How does a small protein grip a helical surface where oily leucines and aromatic rings lie among charged and polar side chains? It has to cover the first kind without leaving the second cut off from both water and hydrogen-bond partners. Here that surface belongs to the transcriptional repressor SdpR from Bacillales, and the binder is a 70-residue miniprotein with two helices.

Target sequence: MVNYYKRNLDQVFSVLSDPTRRSIIQELSKGEKTVKKLAEPFDMSLPAFSKHMKVLENAELVSFRKVGRYKYYYLHPQAFHEATKWLNDLESFWKSQLTSLEKYLLKEEKGGNNDDHNE

Starting binder: GEEEEEEEEEMSAEDLLYALLQIQDEMQKALEVAKRDPSKAKEVREKLKRLLKRAGKFRKKLIKEIKKIL

The two are predicted to dock like this:
Amino acid sequence: MVNYYKRNLDQVFSVLSDPTRRSIIQELSKGEKTVKKLAEPFDMSLPAFSKHMKVLENAELVSFRKVGRYKYYYLHPQAFHEATKWLNDLESFWKSQLTSLEKYLLKEEKGGNNDDHNE
Amino acid sequence: GEEEEEEEEEMSAEDLLYALLQIQDEMQKALEVAKRDPSKAKEVREKLKRLLKRAGKFRKKLIKEIKKIL
Repeated sequence: MVNYYKRNLDQVFSVLSDPTRRSIIQELSKGEKTVKKLAEPFDMSLPAFSKHMKVLENAELVSFRKVGRYKYYYLHPQAFHEATKWLNDLESFWKSQLTSLEKYLLKEEKGGNNDDHNE
Repeated sequence: GEEEEEEEEEMSAEDLLYALLQIQDEMQKALEVAKRDPSKAKEVREKLKRLLKRAGKFRKKLIKEIKKIL
């Protein structure tokens, strides 16, 4: 269960960069579907479409459940939420670094006046 | 070198991520400059502000893409 939070962010963004895989996820966000139903709007061979599904499964972005003899694929949105969090955490980190640099500059400005000695 | 005319294409999410990561590397290098030479802290602050603004642009686009498909 601990590894649930160690999603491969590279795979999420790779999936987001592929028009076919984006469209598959958009369809699944509307409800679960069989592979046959998912593949209908795409102009490609079934082996090529299955490669996209394997990528999505390996990234843990989709899973399936069996109802009778049919497999219905459904979306796992948690990886996308984690990617959003990572993007926001990255910004927060650098804002913190900028703040630290600004504090250093204020300290240096104050310290510059203390070196003047009168005789 | 020869100049090539390239048609501007929509940036994919992977292109946006790579651009963001390149900016991250630049920010890290700039911070290292200020650590090694404190006299450059003011210049580095201004550079970080510009880079962070640009990174924010790509970050917002990526988040928008994620929300669009969910």

All structures and binding outcomes here are computed, not measured. Each candidate makes one or more swaps in the parent, the best binder so far.

## Candidate 1

Q: What does L31M do in the binder's first helix?

A: Predicted binding is about the same, so the parent stays. Leucine rests against target Trp94 and Gln97, while methionine keeps Trp94 and reaches Leu101 instead, apparently an even trade.

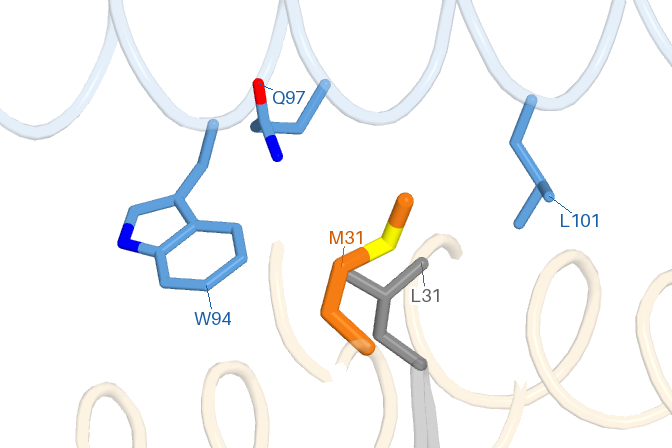
L31M, with the old side chain gray, the new one orange, and target Trp94, Gln97 and Leu101 blue. These views use one predicted model apiece and draw its polar contacts as dashes; some don't hold up in repeat predictions, and the text doesn't count them.

## Candidate 2

Q: How does K42R/R45F/K68A, all in the second helix, fare?

A: The modelled interface improves, and this becomes the parent. Binder Arg42 keeps target Leu105 and adds a salt bridge to Glu109. Binder Phe45 meets the same target residues as the old arginine, Leu98, Leu101, Glu102 and Leu105, a mostly oily patch that plausibly suits a ring. Where binder Lys68 grazes target Gln26, Ala68 forms a backbone hydrogen bond. No single swap can take the credit.

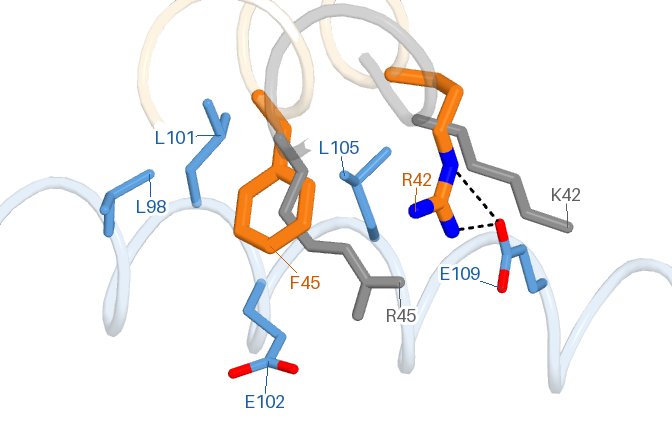
R45F and K42R beside target Leu98, Leu101, Glu102, Leu105 and Glu109.

## Candidate 3

Q: I69V removes one carbon near the end of the second helix. Does it matter?

A: Computed binding goes up, and the swap is kept. Both side chains touch target Leu16, Arg22 and Ile25, but valine exchanges Phe80 for Gln26. The smaller branched group may fit more comfortably.

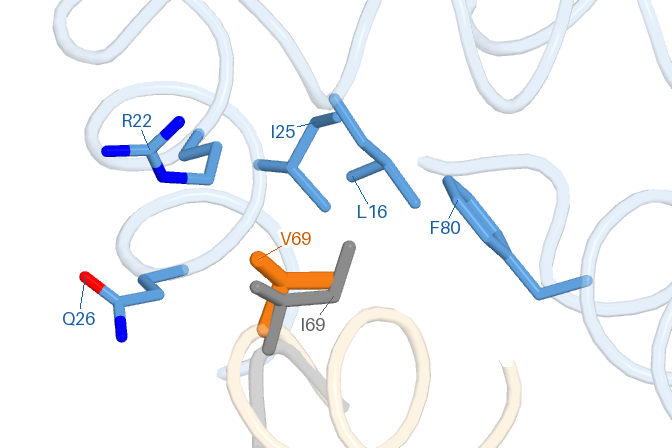
I69V among target Leu16, Arg22, Ile25, Gln26 and Phe80.

## Candidate 4

Q: What comes of adding two aromatic side chains with R42F/V69W?

A: The candidate ranks far worse and is dropped. Binder Phe42 still touches target Leu105. Binder Trp69 gains target Phe13 and Phe80 but leaves Ile25 and Gln26, while binder Ala13 and Glu14 lose their backbone hydrogen bonds to target Ser17. The bulky tryptophan may displace the first helix, though its effect is not isolated.

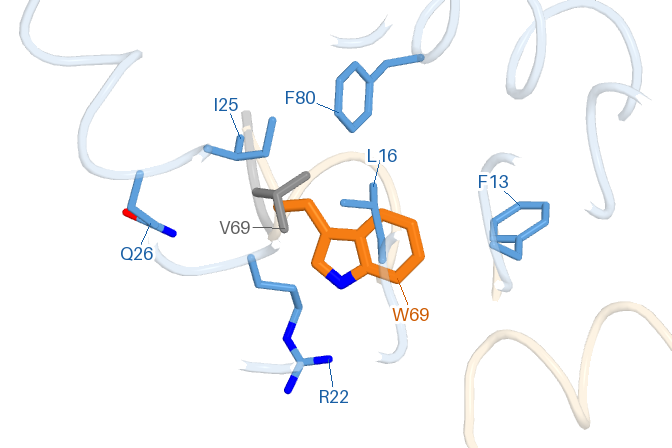
V69W with target Phe13, Leu16, Arg22, Ile25, Gln26 and Phe80.

## Candidate 5

Q: Q28E puts a negative charge in the first helix. What follows?

A: The ranking hardly moves, and the parent stands. Glutamine and glutamate have similar shapes, and either lies against target Trp94.

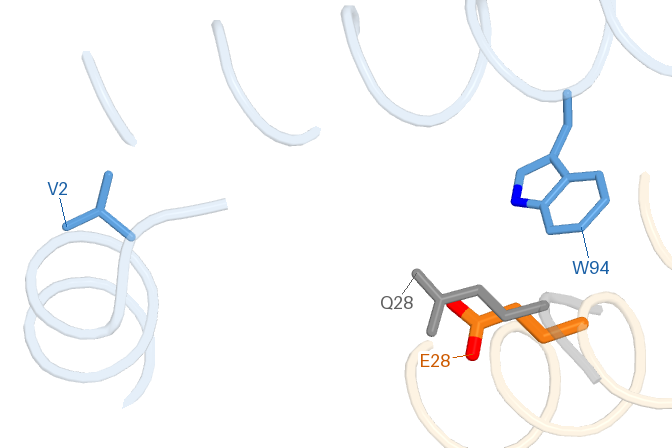
Q28E with target Val2 and Trp94.

## Candidate 6

Q: What about E14N, near the start of that helix?

A: Computed binding holds level, so the swap is not adopted. Asparagine gives up glutamate's packing against target Ser14 but preserves the hydrogen bond to Ser17, which uses the binder's backbone.

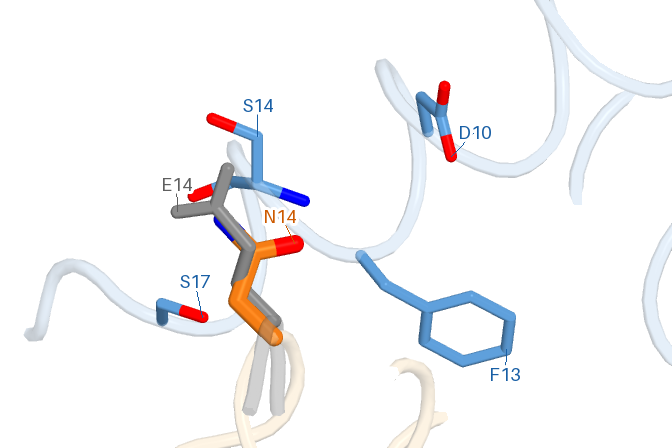
E14N near target Asp10, Phe13, Ser14 and Ser17.

## Candidate 7

Q: How does the binder respond to a small polar residue, V69S?

A: Predicted binding is much weaker, and valine stays. Serine only brushes target Leu16, Arg22, Ile25 and Gln26, against which valine sits snugly. Lost nonpolar packing is the likely cost, despite a new backbone hydrogen bond from binder Leu70 to target Ser29.

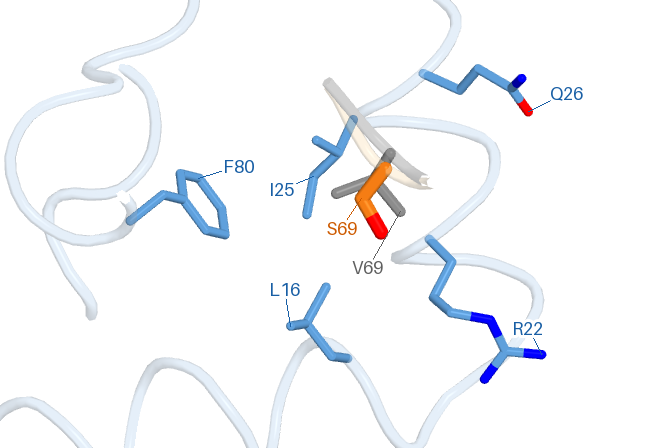
V69S amid target Leu16, Arg22, Ile25, Gln26 and Phe80.

## Candidate 8

Q: What does R59Q/I66Q/L70F do toward the binder's C terminus?

A: It ranks far worse and is discarded. In the parent, binder Arg59 hydrogen-bonds to target Asn88 and pairs with Glu91, binder Ile66 covers target Phe13, Phe80 and Ala83, and binder Leu70 also meets Phe80. The candidate cannot be placed reliably, so its contacts are unknown. Removing a charge and making an oily position polar could both contribute.

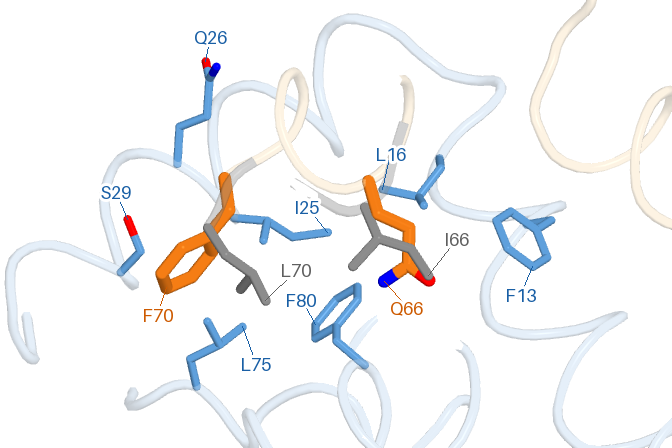
I66Q and L70F laid onto the parent's pose, with target residues including Phe13, Leu16 and Phe80.

## Candidate 9

Q: L17F/L52N changes one leucine in each helix. What is the result?

A: Predicted binding is stronger, making this the new parent. Binder Phe17 retains leucine's contacts with target Leu9, Asp10 and Phe13 and adds Trp86, which binder Leu20 now touches too. Binder Asn52 keeps target Leu98 but loses Trp94 and Lys95. Elsewhere, binder Ser12 gains a hydrogen bond to target Ser17, and binder Arg59 loses its salt bridge. Better aromatic packing is a plausible explanation, but neither swap is tested alone.

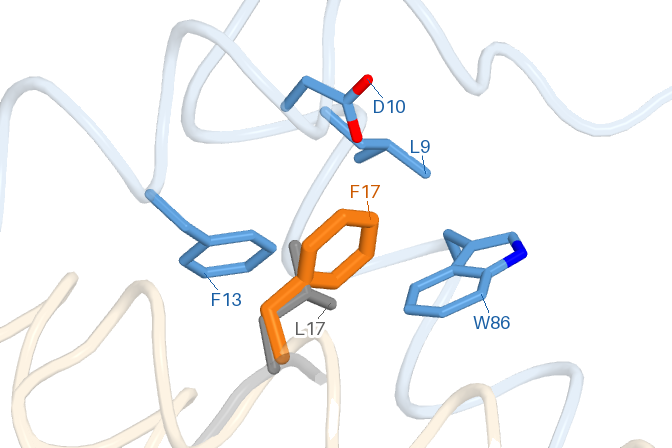
L17F beside target Leu9, Asp10, Phe13 and Trp86.

## Candidate 10

Q: What happens when L70R puts a charged side chain on the binder's tail?

A: The modelled interface deteriorates, so leucine is retained. Arginine still touches target Phe80, but may suit that nonpolar ring less well. The hydrogen bond from binder Ser12 to target Ser17 also disappears.

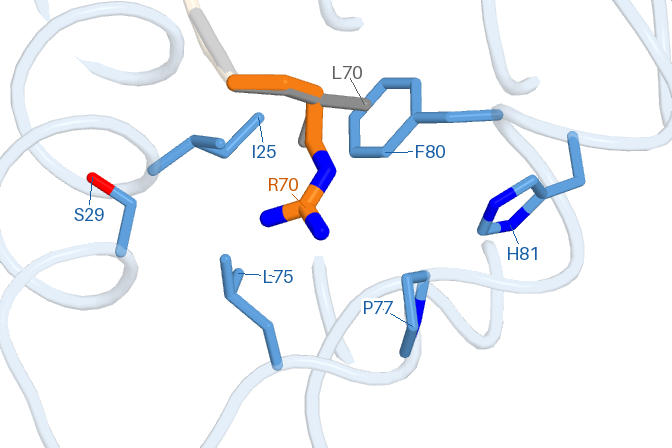
L70R with target Ile25, Ser29, Leu75, Pro77, Phe80 and His81.

## Candidate 11

Q: F45M replaces a ring with a flexible chain. How does it compare?

A: The two rank about equally, and phenylalanine stays. Methionine loses target Leu98 but holds Leu101, Glu102 and Leu105. A new salt bridge between binder Lys49 and target Glu102 may compensate.

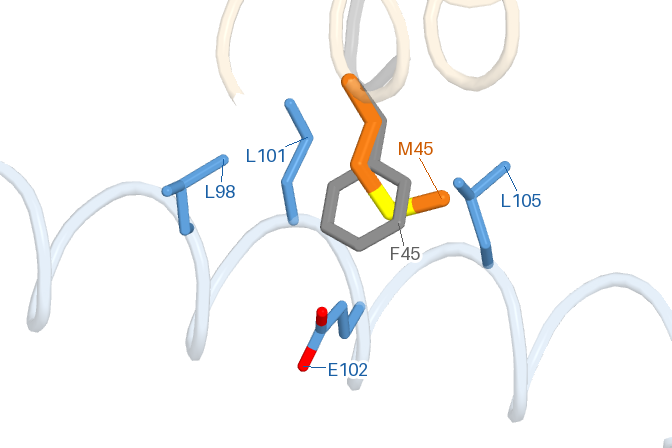
F45M against target Leu98, Leu101, Glu102 and Leu105.

## Candidate 12

Q: Does E14Q/L31H, in the first helix, shift the prediction?

A: Computed binding is essentially unchanged, as is the parent. Binder Gln14 gains a hydrogen bond to target Asp10 but loses a backbone one to Phe13. Binder His31 stays on target Trp94 and hydrogen-bonds to Gln97. Such bonds may do little more than replace those made with water.

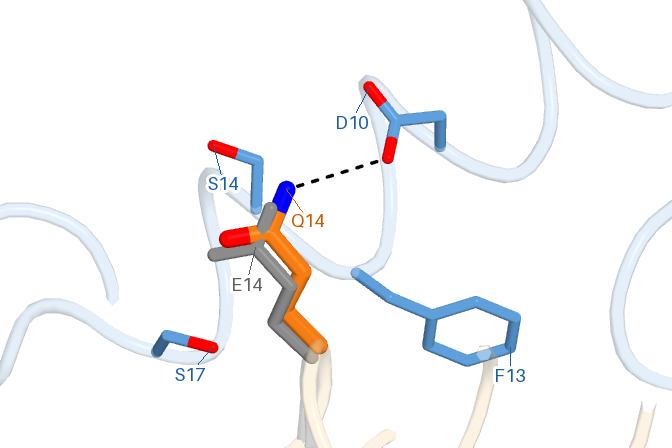
E14Q near target Asp10, Phe13, Ser14 and Ser17.

## Candidate 13

Q: What does shortening the tail's side chain with L70V do?

A: The modelled interface fares about the same, and Leu70 remains in the binder. Valine also reaches target Phe80, suggesting that a smaller nonpolar group suffices.

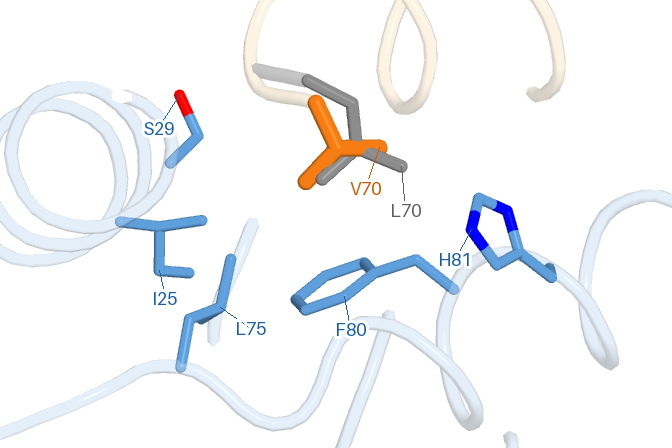
L70V with target Ile25, Ser29, Leu75, Phe80 and His81.

## Candidate 14

Q: How does A13Q/E14M/F17M play out at the start of the first helix?

A: Computed binding goes down sharply, and the parent is kept. Binder Gln13 touches target Phe13, abandoning alanine's contact with Leu16 and backbone bond to Ser17. Binder Met14 packs against the target without glutamate's backbone bonds, and binder Met17 misses target Trp86. Binder Ser12 and Leu20 lose interactions too, so the swaps together seem to unseat this end of the helix.

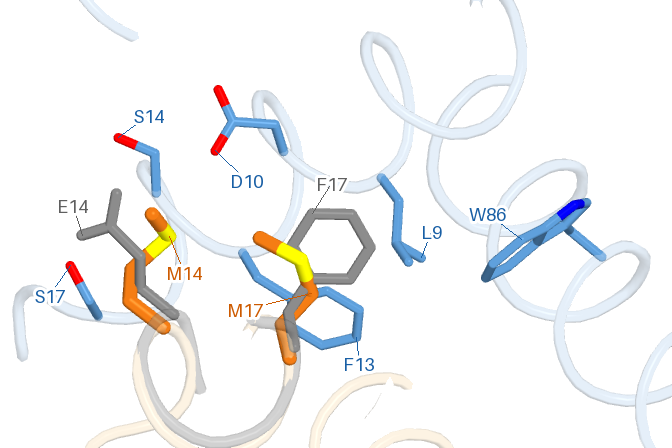
F17M and E14M with target Leu9, Asp10, Phe13, Ser14, Ser17 and Trp86.

## Candidate 15

Q: What is the effect of L62Y in the second helix?

A: The modelled interface deteriorates badly, and the swap is rejected. Tyrosine keeps leucine's target partners, Phe13 and Leu87, and adds Leu16. However, binder Ser12 and Ala13 lose hydrogen bonds to target Ser17, and binder Glu14 loses its backbone bond to target Phe13. The larger side chain probably pries this neighboring region apart.

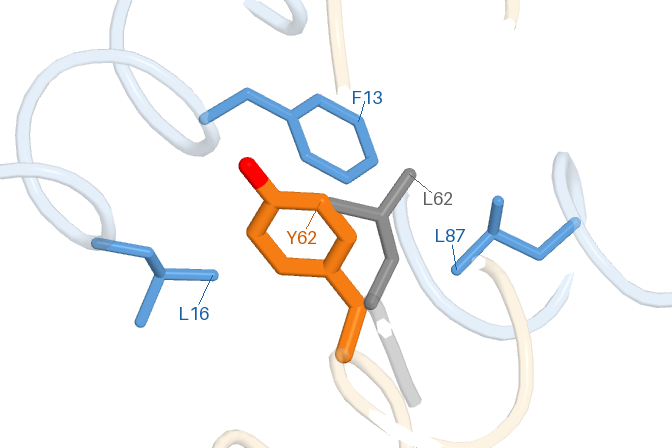
L62Y beside target Phe13, Leu16 and Leu87.

## Candidate 16

Q: Where does Y18R/R59K, with a swap in each helix, rank?

A: It is roughly level with the parent, which stays. Binder Arg18 turns tyrosine's hydrogen bond with target Asp10 into a salt bridge. Binder Lys59 keeps arginine's packing, bonds to target Asn88 and pairs with Glu91. The cost of stripping water from charges, or the lost bond from binder Ser12 to target Ser17, may offset these gains.

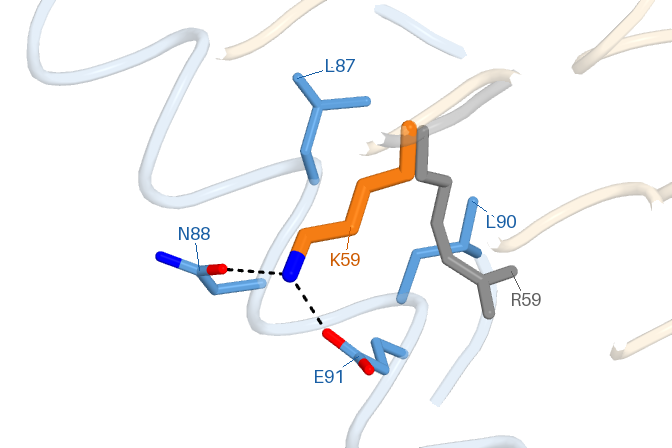
R59K with target Leu87, Asn88, Leu90 and Glu91.

## Candidate 17

Q: What do two arginines, E14R/M27R, bring to the first helix?

A: Predicted binding barely changes, and neither is carried forward. Binder Arg14 adds a salt bridge to target Asp10 and a hydrogen bond to Ser14, but drops the backbone bond to Phe13. Binder Arg27 lies on target Trp94 as methionine does, perhaps using its long carbon stem.

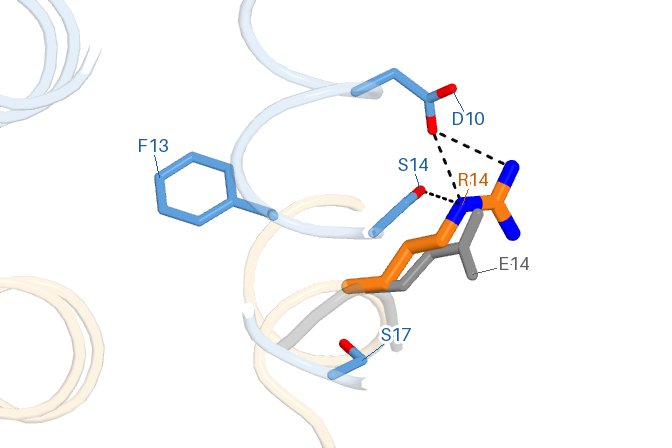
E14R near target Asp10, Phe13, Ser14 and Ser17.

## Candidate 18

Q: How does the first helix take L21V/L31M?

A: The result is about a tie, leaving the parent in place. Binder Val21 only skims target Trp86, which leucine contacts fully, and binder Met31 keeps target Trp94 without Gln97. The contacts do not explain why these losses cost so little.

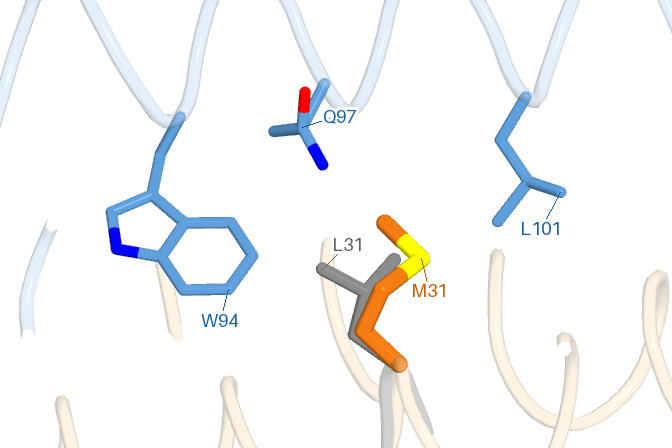
L31M with target Trp94, Gln97 and Leu101.

## What the target wants

The best design is candidate 9, which carries L17F/K42R/R45F/L52N/K68A/I69V. It ranks far better than the start, and its interface is predicted with confidence.

Final binder: GEEEEEEEEEMSAEDLFYALLQIQDEMQKALEVAKRDPSKAREVFEKLKRLNKRAGKFRKKLIKEIKAVL

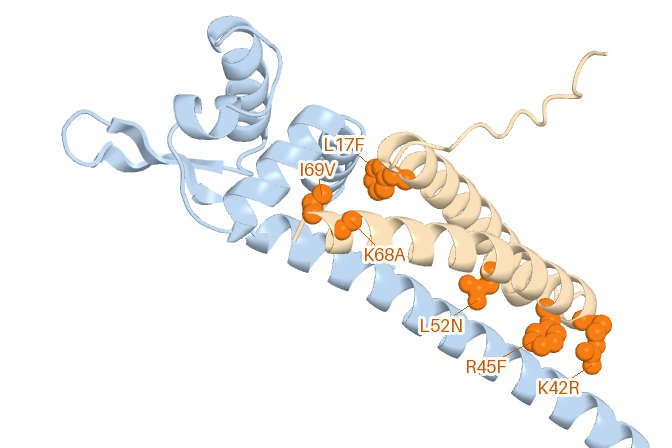
The final complex, with the target pale blue, the binder pale orange and side chains that differ from the start as orange spheres.

The predictions favor a long, largely nonpolar face across both helices. Binder Phe17, Leu20 and Leu21 gather around target Trp86, and binder Met27, Leu31 and Leu48 around target Trp94. Binder position 45 covers target Leu101 and Leu105 with either phenylalanine or methionine. Toward the tail, the predictions favor aliphatic binder residues: Leu62 and Ile66 against target Phe13, leucine or valine at 70 against target Phe80, and a compact valine at 69 beside target Leu16 and Ile25.

They also favor keeping the backbone of binder Ala13 and Glu14 within hydrogen-bonding reach of target Ser17. Binder positions 14, 18, 27, 28 and 31 accept polar alternatives, though extra hydrogen bonds or salt bridges there bring no clear computed gain. The swaps to avoid are serine at 69, tyrosine at 62 and arginine at 70. Tryptophan at 69 and the combinations A13Q/E14M/F17M and R59Q/I66Q/L70F are suspect too, although the blame cannot be pinned on a single swap.